Designing a minibinder for an HPF/RaiA family ribosome-associated protein

Target sequence: MTPNIDADVKFDSKVLTDVAEALEPHATEMFKQRAGRWMAVVEFGHVERTEPGPDEDKNPTVKIRVTSIEVAADEVTRGRLRSVQREMYDRRTSGGTLFEHDTDEVA

Starting binder, 73 residues: SEEEDARLEAFLNFVAAAMPEFHRLLREAKETGNFEPAIQHIAELERQAEDDDQQVIVNMLKGRLEREIAKAQ

Predicted starting complex, target first:
Amino acid sequence: MTPNIDADVKFDSKVLTDVAEALEPHATEMFKQRAGRWMAVVEFGHVERTEPGPDEDKNPTVKIRVTSIEVAADEVTRGRLRSVQREMYDRRTSGGTLFEHDTDEVA
Amino acid sequence: SEEEDARLEAFLNFVAAAMPEFHRLLREAKETGNFEPAIQHIAELERQAEDDDQQVIVNMLKGRLEREIAKAQ
């Protein structure tokens, strides 16, 4: 048993009814905007995992599925979610030791 | 900064608490035709929101709820 598993993450293709309903109001826009991008809040669930046989040279896999989603319907919501996404990225990649030199309202 | 980290953590906790309960109540509303528990949940989230980011989540869920009520008519 390895403490750090180098597993491949895969998306299950099934679209649950609740997810389809949340996406429906955006479907026309998504179809029409070939280069479009949308911000959303998403929850994933575990579907299954596989481990290679002892004589296979492959990584384990874990399959996940979207279990709930809510899509930003306006530019204000989209912009705020983008900012949060950026903060999460920065927190993950900084290692937590970066000093910020904020120039707030006076600077 | 410590303040920015605290805000992010509070936001993530707010979303994690709000979303599953919202979807549970919405599912029940669709089965029963009674949207009042979901409406009350949104009103409570509105009172709980501590900053603009949490309010954005509330507004997003509120919009989803209004659409579902309209579909049920």
């Amino acid at each position: 048993m390895t403490p750090n598993i180098d597993a491949d993450v895969k998306f299950d293709s099934k679209v649950l009814t609740d997810v389809a309903e949340a996406l429906e109001p955006h479907a026309t826009e998504m179809f029409k905007q070939r280069a479009g991008r949308w911000m959303a809040v998403v929850e994933f669930g575990h579907v299954e995992r596989t481990e290679p046989g002892p004589d296979e040279d492959k990584n384990p896999t874990v399959k996940i599925r979207v279990t709930s989603i809510e899509v930003a319907a306006d530019e204000v919501t989209r912009g705020r979610l983008r900012s949060v996404q950026r903060e999460m990225y920065d927190r993950r990649t900084s290692g937590g030791t970066l000093f910020e030199h904020d120039t707030d309202e006076v600077a | 900064s410590e303040e920015e980290d605290a805000r992010l953590e509070a936001f993530l906790n707010f979303v994690a608490a709000a979303m599953p309960e919202f979807h549970r109540l919405l599912r029940e509303a669709k089965e029963t035709g009674n949207f009042e528990p979901a409406i009350q949940h949104i009103a409570e989230l509105e009172r709980q929101a501590e900053d603009d980011d949490q309010q954005v989540i509330v507004n997003m869920l509120k919009g989803r709820l209004e659409r579902e009520i309209a579909k049920a008519q």

The target is an HPF/RaiA family ribosome-associated protein. The binder's first and third helices cover a site that includes target strand residues Val41 and Glu70, a helical stretch from Asp18 to Pro25, and another from Thr77 to Arg91. All structures and binding outcomes here are computational predictions, not experimental measurements. Each round makes mutations in the binder and compares the result with the parent sequence, the best design so far.

1. Binder Val56 rests against target Thr77 and Arg80, while binder Glu4 makes no lasting contact. Do isoleucine in place of Val56 and lysine in place of Glu4 improve, impair or maintain binding? They likely improve it, and both enter the parent sequence. Ile56 keeps the same partners and Lys4 finds none, so the contacts neither explain the gain nor show which mutation supplies it.

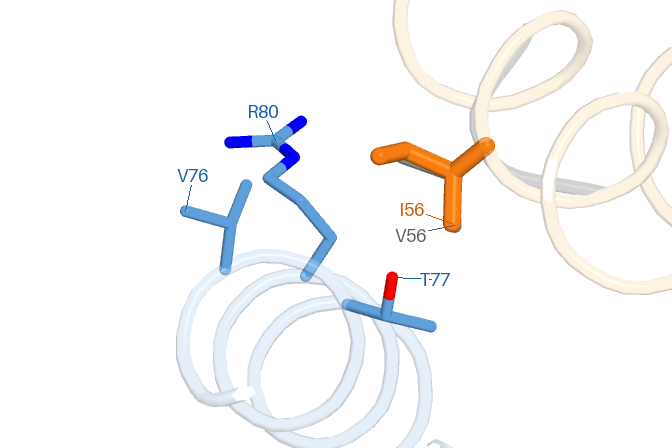
Isoleucine in place of Val56 beside target Val76, Thr77 and Arg80, with the old side chain gray, the new one orange and target residues blue. Here and below, any dashes link polar atoms that lie close in one sampled model; a bond that most other predictions lack is treated as absent in the text.

2. Could you tell me whether alanine in place of Ile56, which lies against target Thr77 and Arg80, improves affinity? Yes, predicted affinity improves, and Ala56 is carried forward. It still meets both residues, and binder Asp53 now reaches target Val84. The small side chain may let the third helix settle closer.

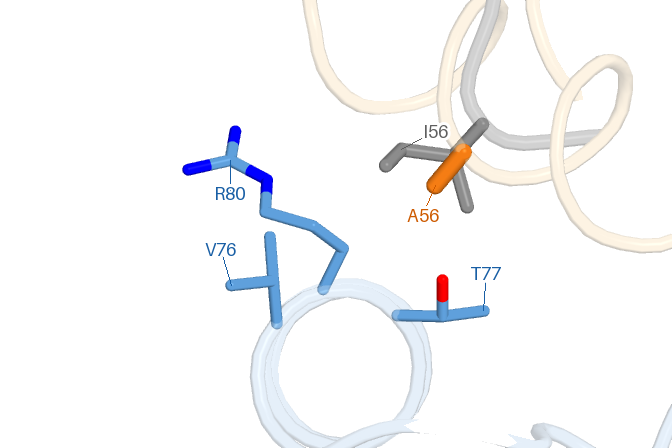
Alanine in place of Ile56, with target Val76, Thr77 and Arg80.

3. Binder Arg27 forms a salt bridge with target Asp18, and Arg64 touches target Ala22 and pairs with Glu70. How would you characterise lysine in place of Arg27 together with asparagine in place of Arg64? The predicted effect is strongly unfavourable. Lys27 only grazes Asp18, Asn64 holds Glu70 through a hydrogen bond instead of a salt bridge, and binder His23 shifts from Glu70 to Asp18. These acids probably suit arginine's reach and broad charged tip.

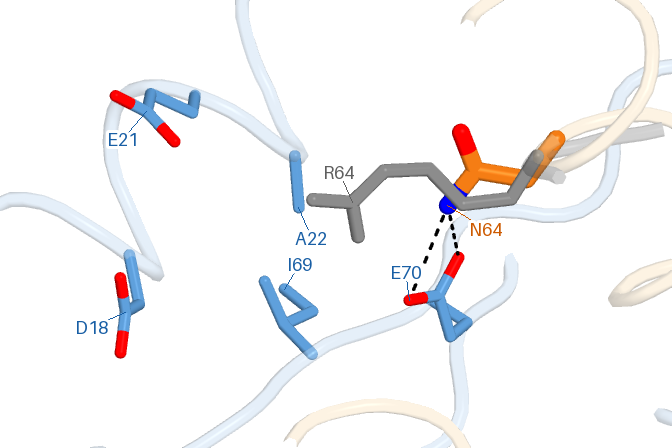
Asparagine in place of Arg64, with target Asp18, Glu21, Ala22, Ile69 and Glu70.

4. Binder Val15 just brushes target Val41, while binder Asp53 pairs with target Arg80 and touches Val84. Can I order isoleucine in place of Val15 and glutamate in place of Asp53 without losing binding? No, binding likely drops. Ile15 fits against Val41, but Glu53 touches its two partners without forming the salt bridge. The longer acid may misplace its charge, though neither mutation is tested alone.

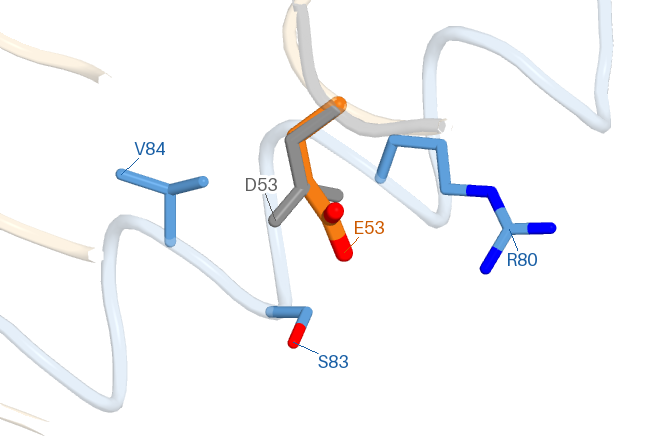
Glutamate in place of Asp53, with target Arg80, Ser83 and Val84.

5. Binder Leu8 nestles against target Met88 and Arg91. What happens to affinity with valine in place of Leu8? Predicted affinity falls. Val8 only skims Glu87, Met88 and Arg91 of the target, and binder Glu9 loses its packing with Arg91, although binder Asp5 gains a salt bridge there. Valine seems too short to fill leucine's space.

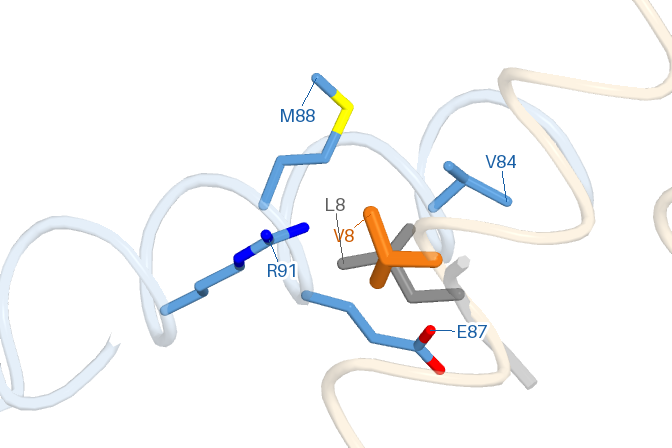
Valine in place of Leu8, with target Val84, Glu87, Met88 and Arg91.

6. Does tyrosine in place of Leu61, which leans on target Glu70, improve, impair or maintain binding? It likely impairs it. Tyr61 keeps that contact, but binder Met19 moves from Glu70 to target Ser68 and Ile69, and binder Glu9 loses packing with target Arg91. The bulky ring may displace its neighbours.

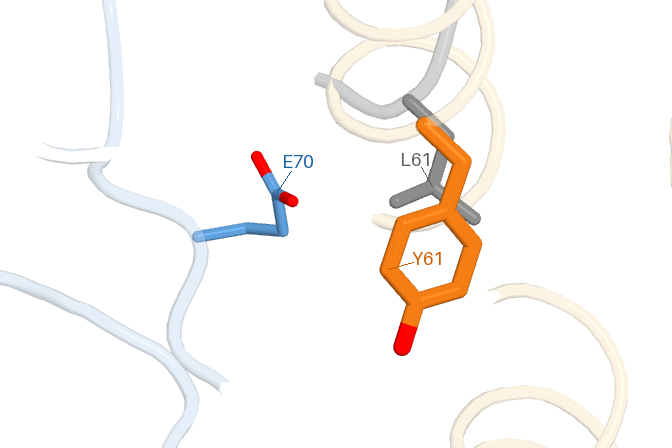
Tyrosine in place of Leu61, with target Glu70.

7. Binder Leu8 and Leu12 both touch target Met88, and Leu8 also meets target Arg91. Would you tell me whether histidine in place of Leu8 and valine in place of Leu12 improve affinity? No, predicted affinity drops sharply. His8 retains only Arg91, Val12 loses contact, and binder Glu9 lets go of Arg91. New salt bridges from binder Asp5 to Arg91 and binder Arg7 to target Glu87 apparently cannot replace the nonpolar cover on Met88.

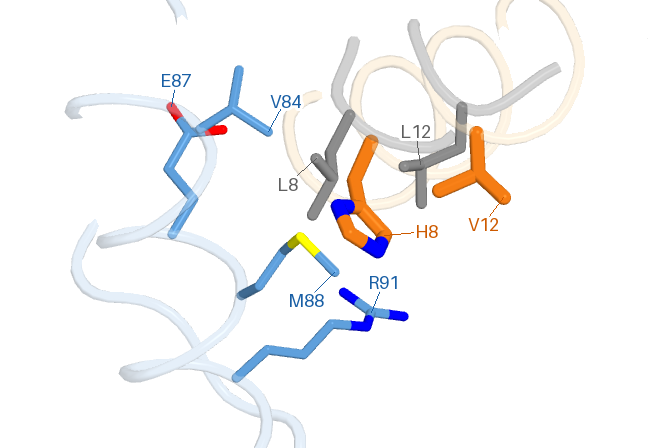
Histidine in place of Leu8 and valine in place of Leu12, with target Val84, Glu87, Met88 and Arg91.

8. Binder Asp52 scarcely reaches target Arg80. How would you describe the effect of glutamate in place of Asp52? It is neutral in the model, so the parent sequence stands. The longer side chain forms a salt bridge with Arg80, which may add little because binder Asp53 already pairs with that arginine.

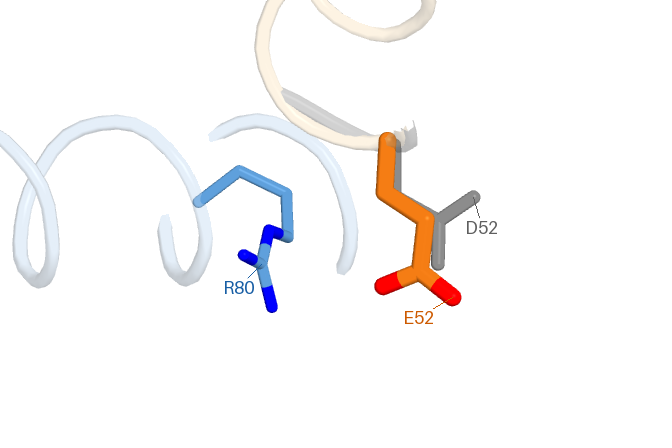
Glutamate in place of Asp52, with target Arg80.

9. Binder Glu31 has no regular target partner, and Ala56 sits against target Thr77 and Arg80. Can I order alanine in place of Glu31 and valine in place of Ala56 without losing binding? No, binding is expected to drop. Ala31 stays out of contact and Val56 keeps both partners. Given round 2, the extra bulk at position 56 is the likelier cause.

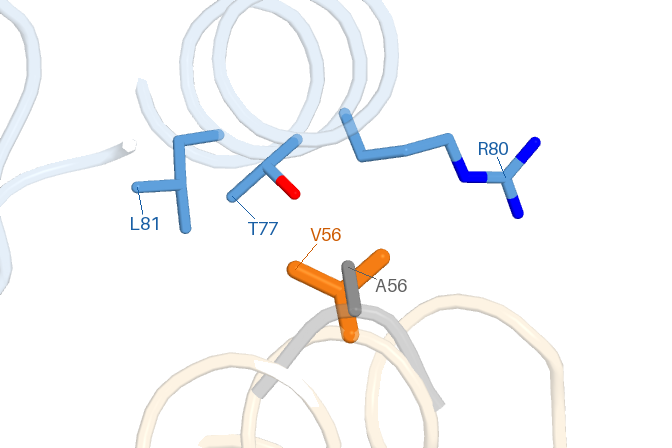
Valine in place of Ala56, with target Thr77, Arg80 and Leu81.

10. Binder Phe22 grazes target Glu70, Arg27 pairs with target Asp18, and Met60 lies among target Val41, Glu70, Val71, Ala72 and Thr77. What happens with leucine in place of Phe22, lysine in place of Arg27 and glutamine in place of Met60? Predicted affinity falls steeply, and the model cannot place the binder reliably. A polar amide in methionine's largely nonpolar niche is a plausible cause, but the other mutations may contribute.

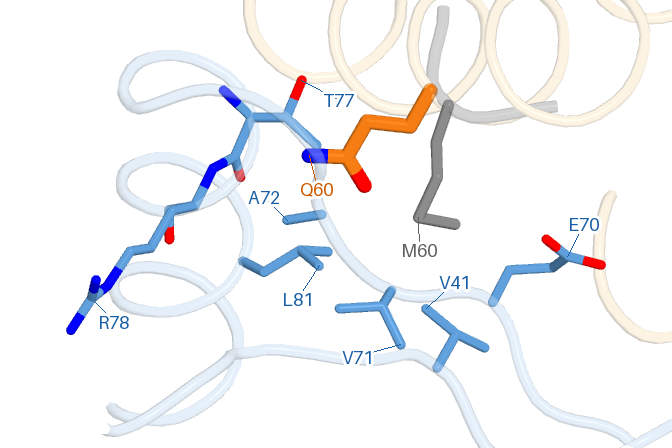
Glutamine in place of Met60, overlaid on the parent's pose, with target Val41, Glu70, Val71, Ala72, Thr77, Arg78 and Leu81.

11. Do asparagine in place of Phe22, at the fringe of target Glu70, and leucine in place of Arg27, the partner of target Asp18, help, harm or preserve binding? They likely harm it. Asn22 stays marginal, and Leu27 touches Asp18 but has no charge to offer. Binder Lys30, Arg64 and His23 turn to Asp18, with His23 leaving Glu70. This rearranged network may be a poorer fit, or losing Phe22 may loosen the binder's fold.

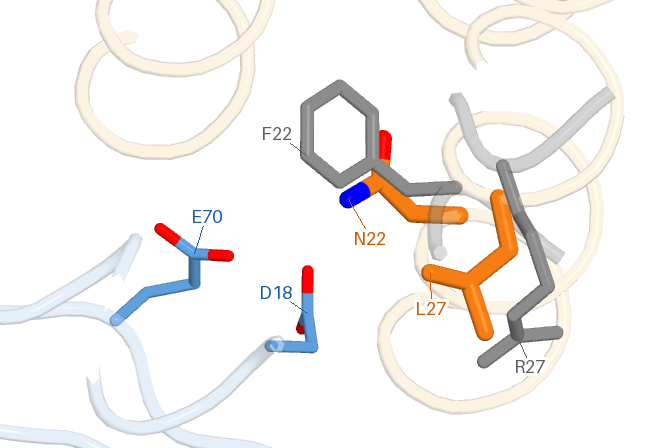
Leucine in place of Arg27 and asparagine in place of Phe22, with target Asp18 and Glu70.

12. Binder Phe11 covers target Val84, Lys30 pairs with target Glu21, and Arg64 meets target Ala22 and Glu70. Could you say whether isoleucine in place of Phe11, histidine in place of Lys30 and valine in place of Arg64 improve affinity? No, computed affinity drops a long way, and no trustworthy binding arrangement emerges. Removing the charges behind two salt bridges, along with an aromatic ring, is probably too much at once.

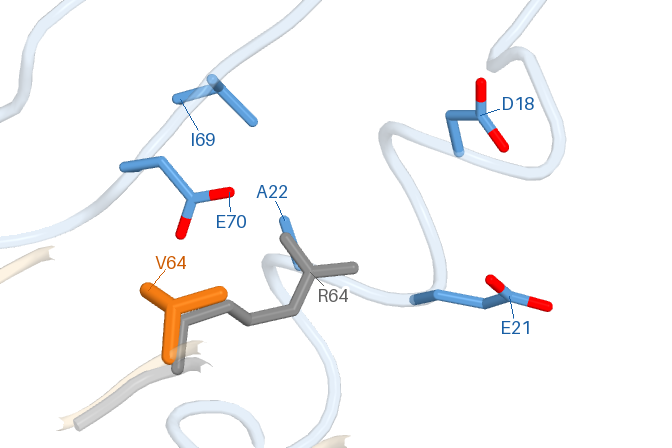
Valine in place of Arg64, overlaid on the parent's pose, with target Asp18, Glu21, Ala22, Ile69 and Glu70.

13. Binder Glu31 makes no lasting contact with the target. What is the effect of alanine in place of Glu31 on its own? Predicted binding is essentially unaltered, and the parent sequence stays. Ala31 finds no partner either, and the neutral result points to Val56 as the source of the loss in round 9.

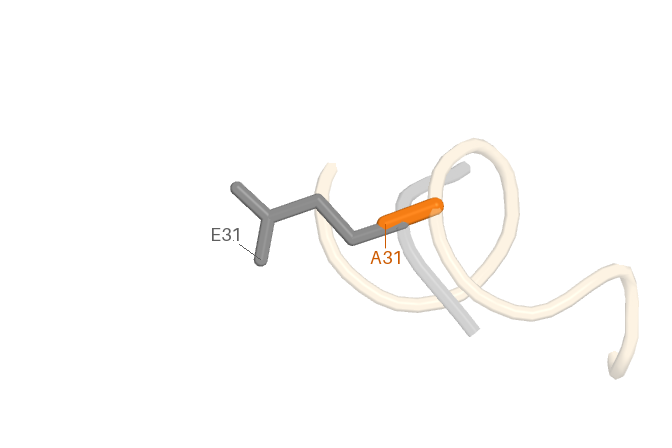
Alanine in place of Glu31, with no target residue near enough to draw.

14. Binder Glu9 pairs with target Arg91, Phe11 covers target Val84, and Ala56 meets target Thr77 and Arg80. Can I safely order aspartate in place of Glu9, histidine in place of Phe11 and histidine in place of Ala56? No, binding likely drops heavily. Asp9 keeps the salt bridge and His11 still touches Val84, but His56 trades Thr77 for target Val76, and binder Asp53 loses Val84. Crowding at 56 and a more polar ring at 11 could both matter.

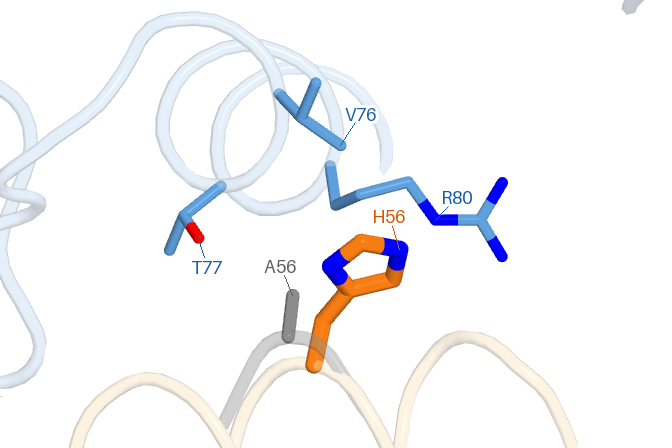
Histidine in place of Ala56, with target Val76, Thr77 and Arg80.

15. Binder Pro20 brushes target Glu43, Arg27 pairs with target Asp18, and Ala56 touches target Thr77 and Arg80. What happens with asparagine in place of Pro20, glutamate in place of Arg27 and leucine in place of Ala56? Modelled affinity falls. Asn20 and Glu27 lose contact, and binder Arg64 takes up Asp18. Leu56 adds target Val76, while binder Asp53 again loses target Val84. Charge repulsion at 27 and bulk at 56 are both plausible causes.

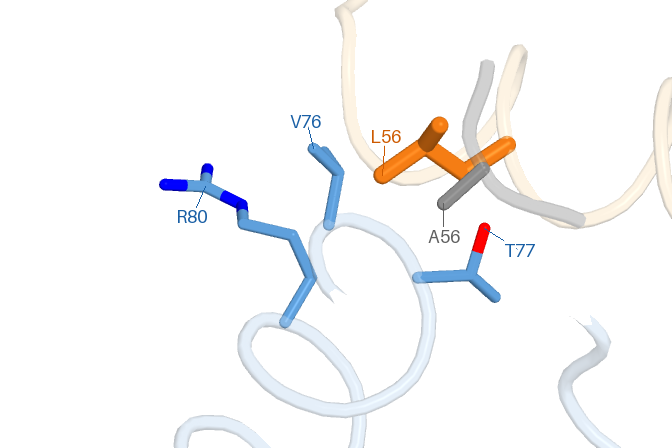
Leucine in place of Ala56, with target Val76, Thr77 and Arg80.

16. Binder Glu9 pairs with target Arg91, Pro20 skims target Glu43, and Arg67 rests on target Pro25. Do lysine in place of Glu9, valine in place of Pro20 and glutamine in place of Arg67 improve, impair or maintain binding? They likely maintain it, and none is kept. Gln67 still meets Pro25, Lys9 and Val20 have no partners, and binder Leu8 slips off Arg91. The Glu9 salt bridge therefore looks dispensable.

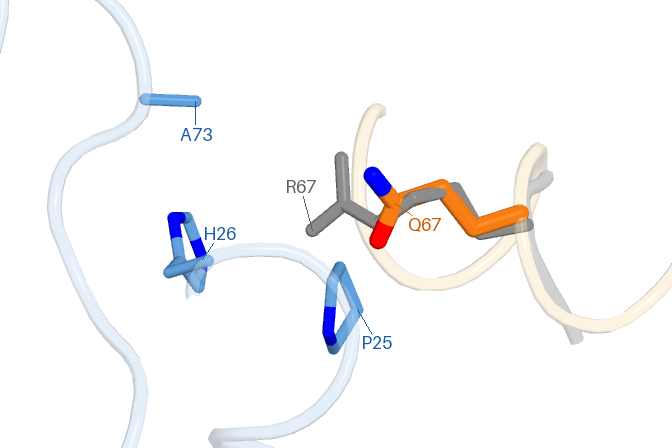
Glutamine in place of Arg67, with target Pro25, His26 and Ala73.

17. Binder Leu8 touches target Met88 and Arg91, Leu61 touches target Glu70, and Arg64 meets target Ala22 and pairs with Glu70. Would you tell me whether lysine in place of Leu8, histidine in place of Leu61 and serine in place of Arg64 improve affinity? No, predicted affinity plunges, and the binder's position becomes uncertain. Lysine would bring a like charge near Arg91, and serine cannot form a salt bridge, but the individual costs are unknown.

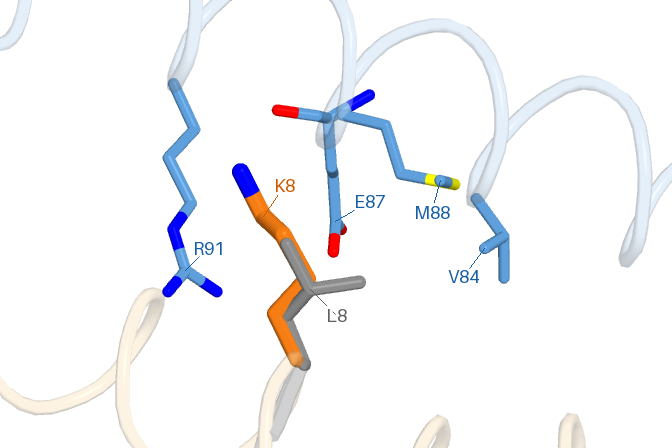
Lysine in place of Leu8, overlaid on the parent's pose, with target Val84, Glu87, Met88 and Arg91.

18. Binder Phe11 covers target Val84, and Met60 fills the niche around target Val41, Glu70, Val71, Ala72 and Thr77. How would you characterise leucine in place of Phe11 with isoleucine in place of Met60? The predicted effect is unfavourable. Leu11 keeps Val84. Ile60 gains target Leu81 but loses Val41 and Val71, and binder Ala56 leaves Thr77. Both replacements are nonpolar, which suggests that shape matters too.

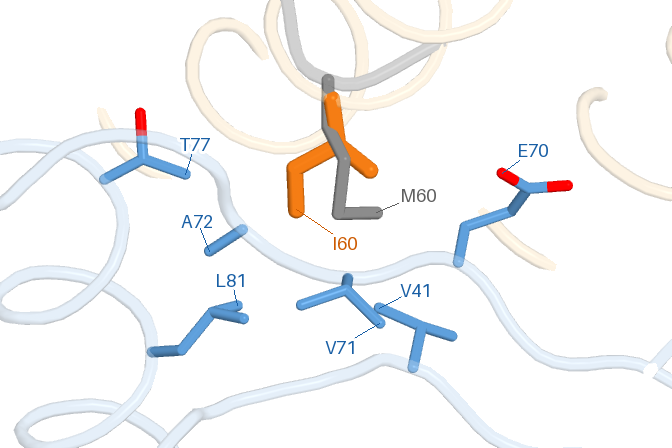
Isoleucine in place of Met60, with target Val41, Glu70, Val71, Ala72, Thr77 and Leu81.

19. Binder Glu31 has no partner, Asp52 grazes target Arg80, and Arg67 rests on target Pro25. Can I order alanine in place of Glu31, glutamate in place of Asp52 and tyrosine in place of Arg67 without losing binding? Yes, binding is expected to improve, and all three are kept. Ala31 remains free, Glu52 pairs with Arg80, and Tyr67 lies across target Glu24 and Pro25. Some packing is lost at binder Leu12, Met19 and Met60, and binder Asp53 nears the like-charged target Glu87. Since the first two mutations are neutral singly, tyrosine's ring against proline is the likeliest source of the gain, though it is not tested alone.

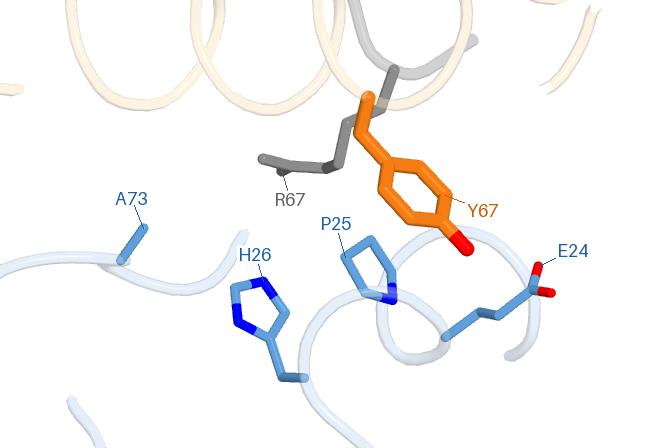
Tyrosine in place of Arg67, with target Glu24, Pro25, His26 and Ala73.

The design from round 19 is the best overall. It carries Lys4, Ala31, Glu52, Ala56 and Tyr67, and is predicted to bind far better than the starting binder, with a confidently modelled interface.

Final sequence: SEEKDARLEAFLNFVAAAMPEFHRLLREAKATGNFEPAIQHIAELERQAEDEDQQAIVNMLKGRLEYEIAKAQ

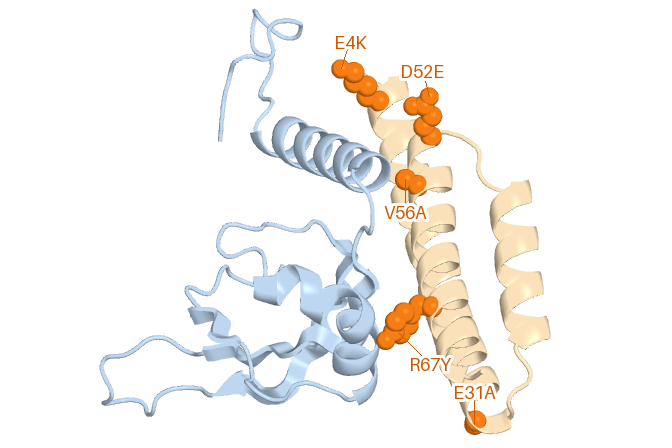
The whole final complex, with the target pale blue, the binder pale orange and side chains that differ from the start as orange spheres.

Along the target helix from Thr77 to Arg91, the predictions favor a long nonpolar leucine at binder position 8 against Met88, and a small alanine at 56 against Thr77 and Arg80. They also favor keeping Phe11 over target Val84, Asp53 opposite target Arg80, flexible Met60 across the target strands and Leu61 beside target Glu70.

The target's acids appear to want long, positive partners: binder Arg27 for Asp18 and Arg64 for Glu70, with Lys30 and Lys71 serving Glu21 and Glu24. Binder His23 adds a hydrogen bond to Glu70, and an aromatic ring at 67 seems to suit target Pro25. Much of this rests on combined mutations, so the evidence is clearest for positions 8, 56 and 61.

The predictions argue against shortening Leu8, adding bulk at 56 or 61, putting polar groups at 8, 11 or 60, and giving up the arginines at 27 and 64. An extra salt bridge at the edge of the site is expected to bring little on its own.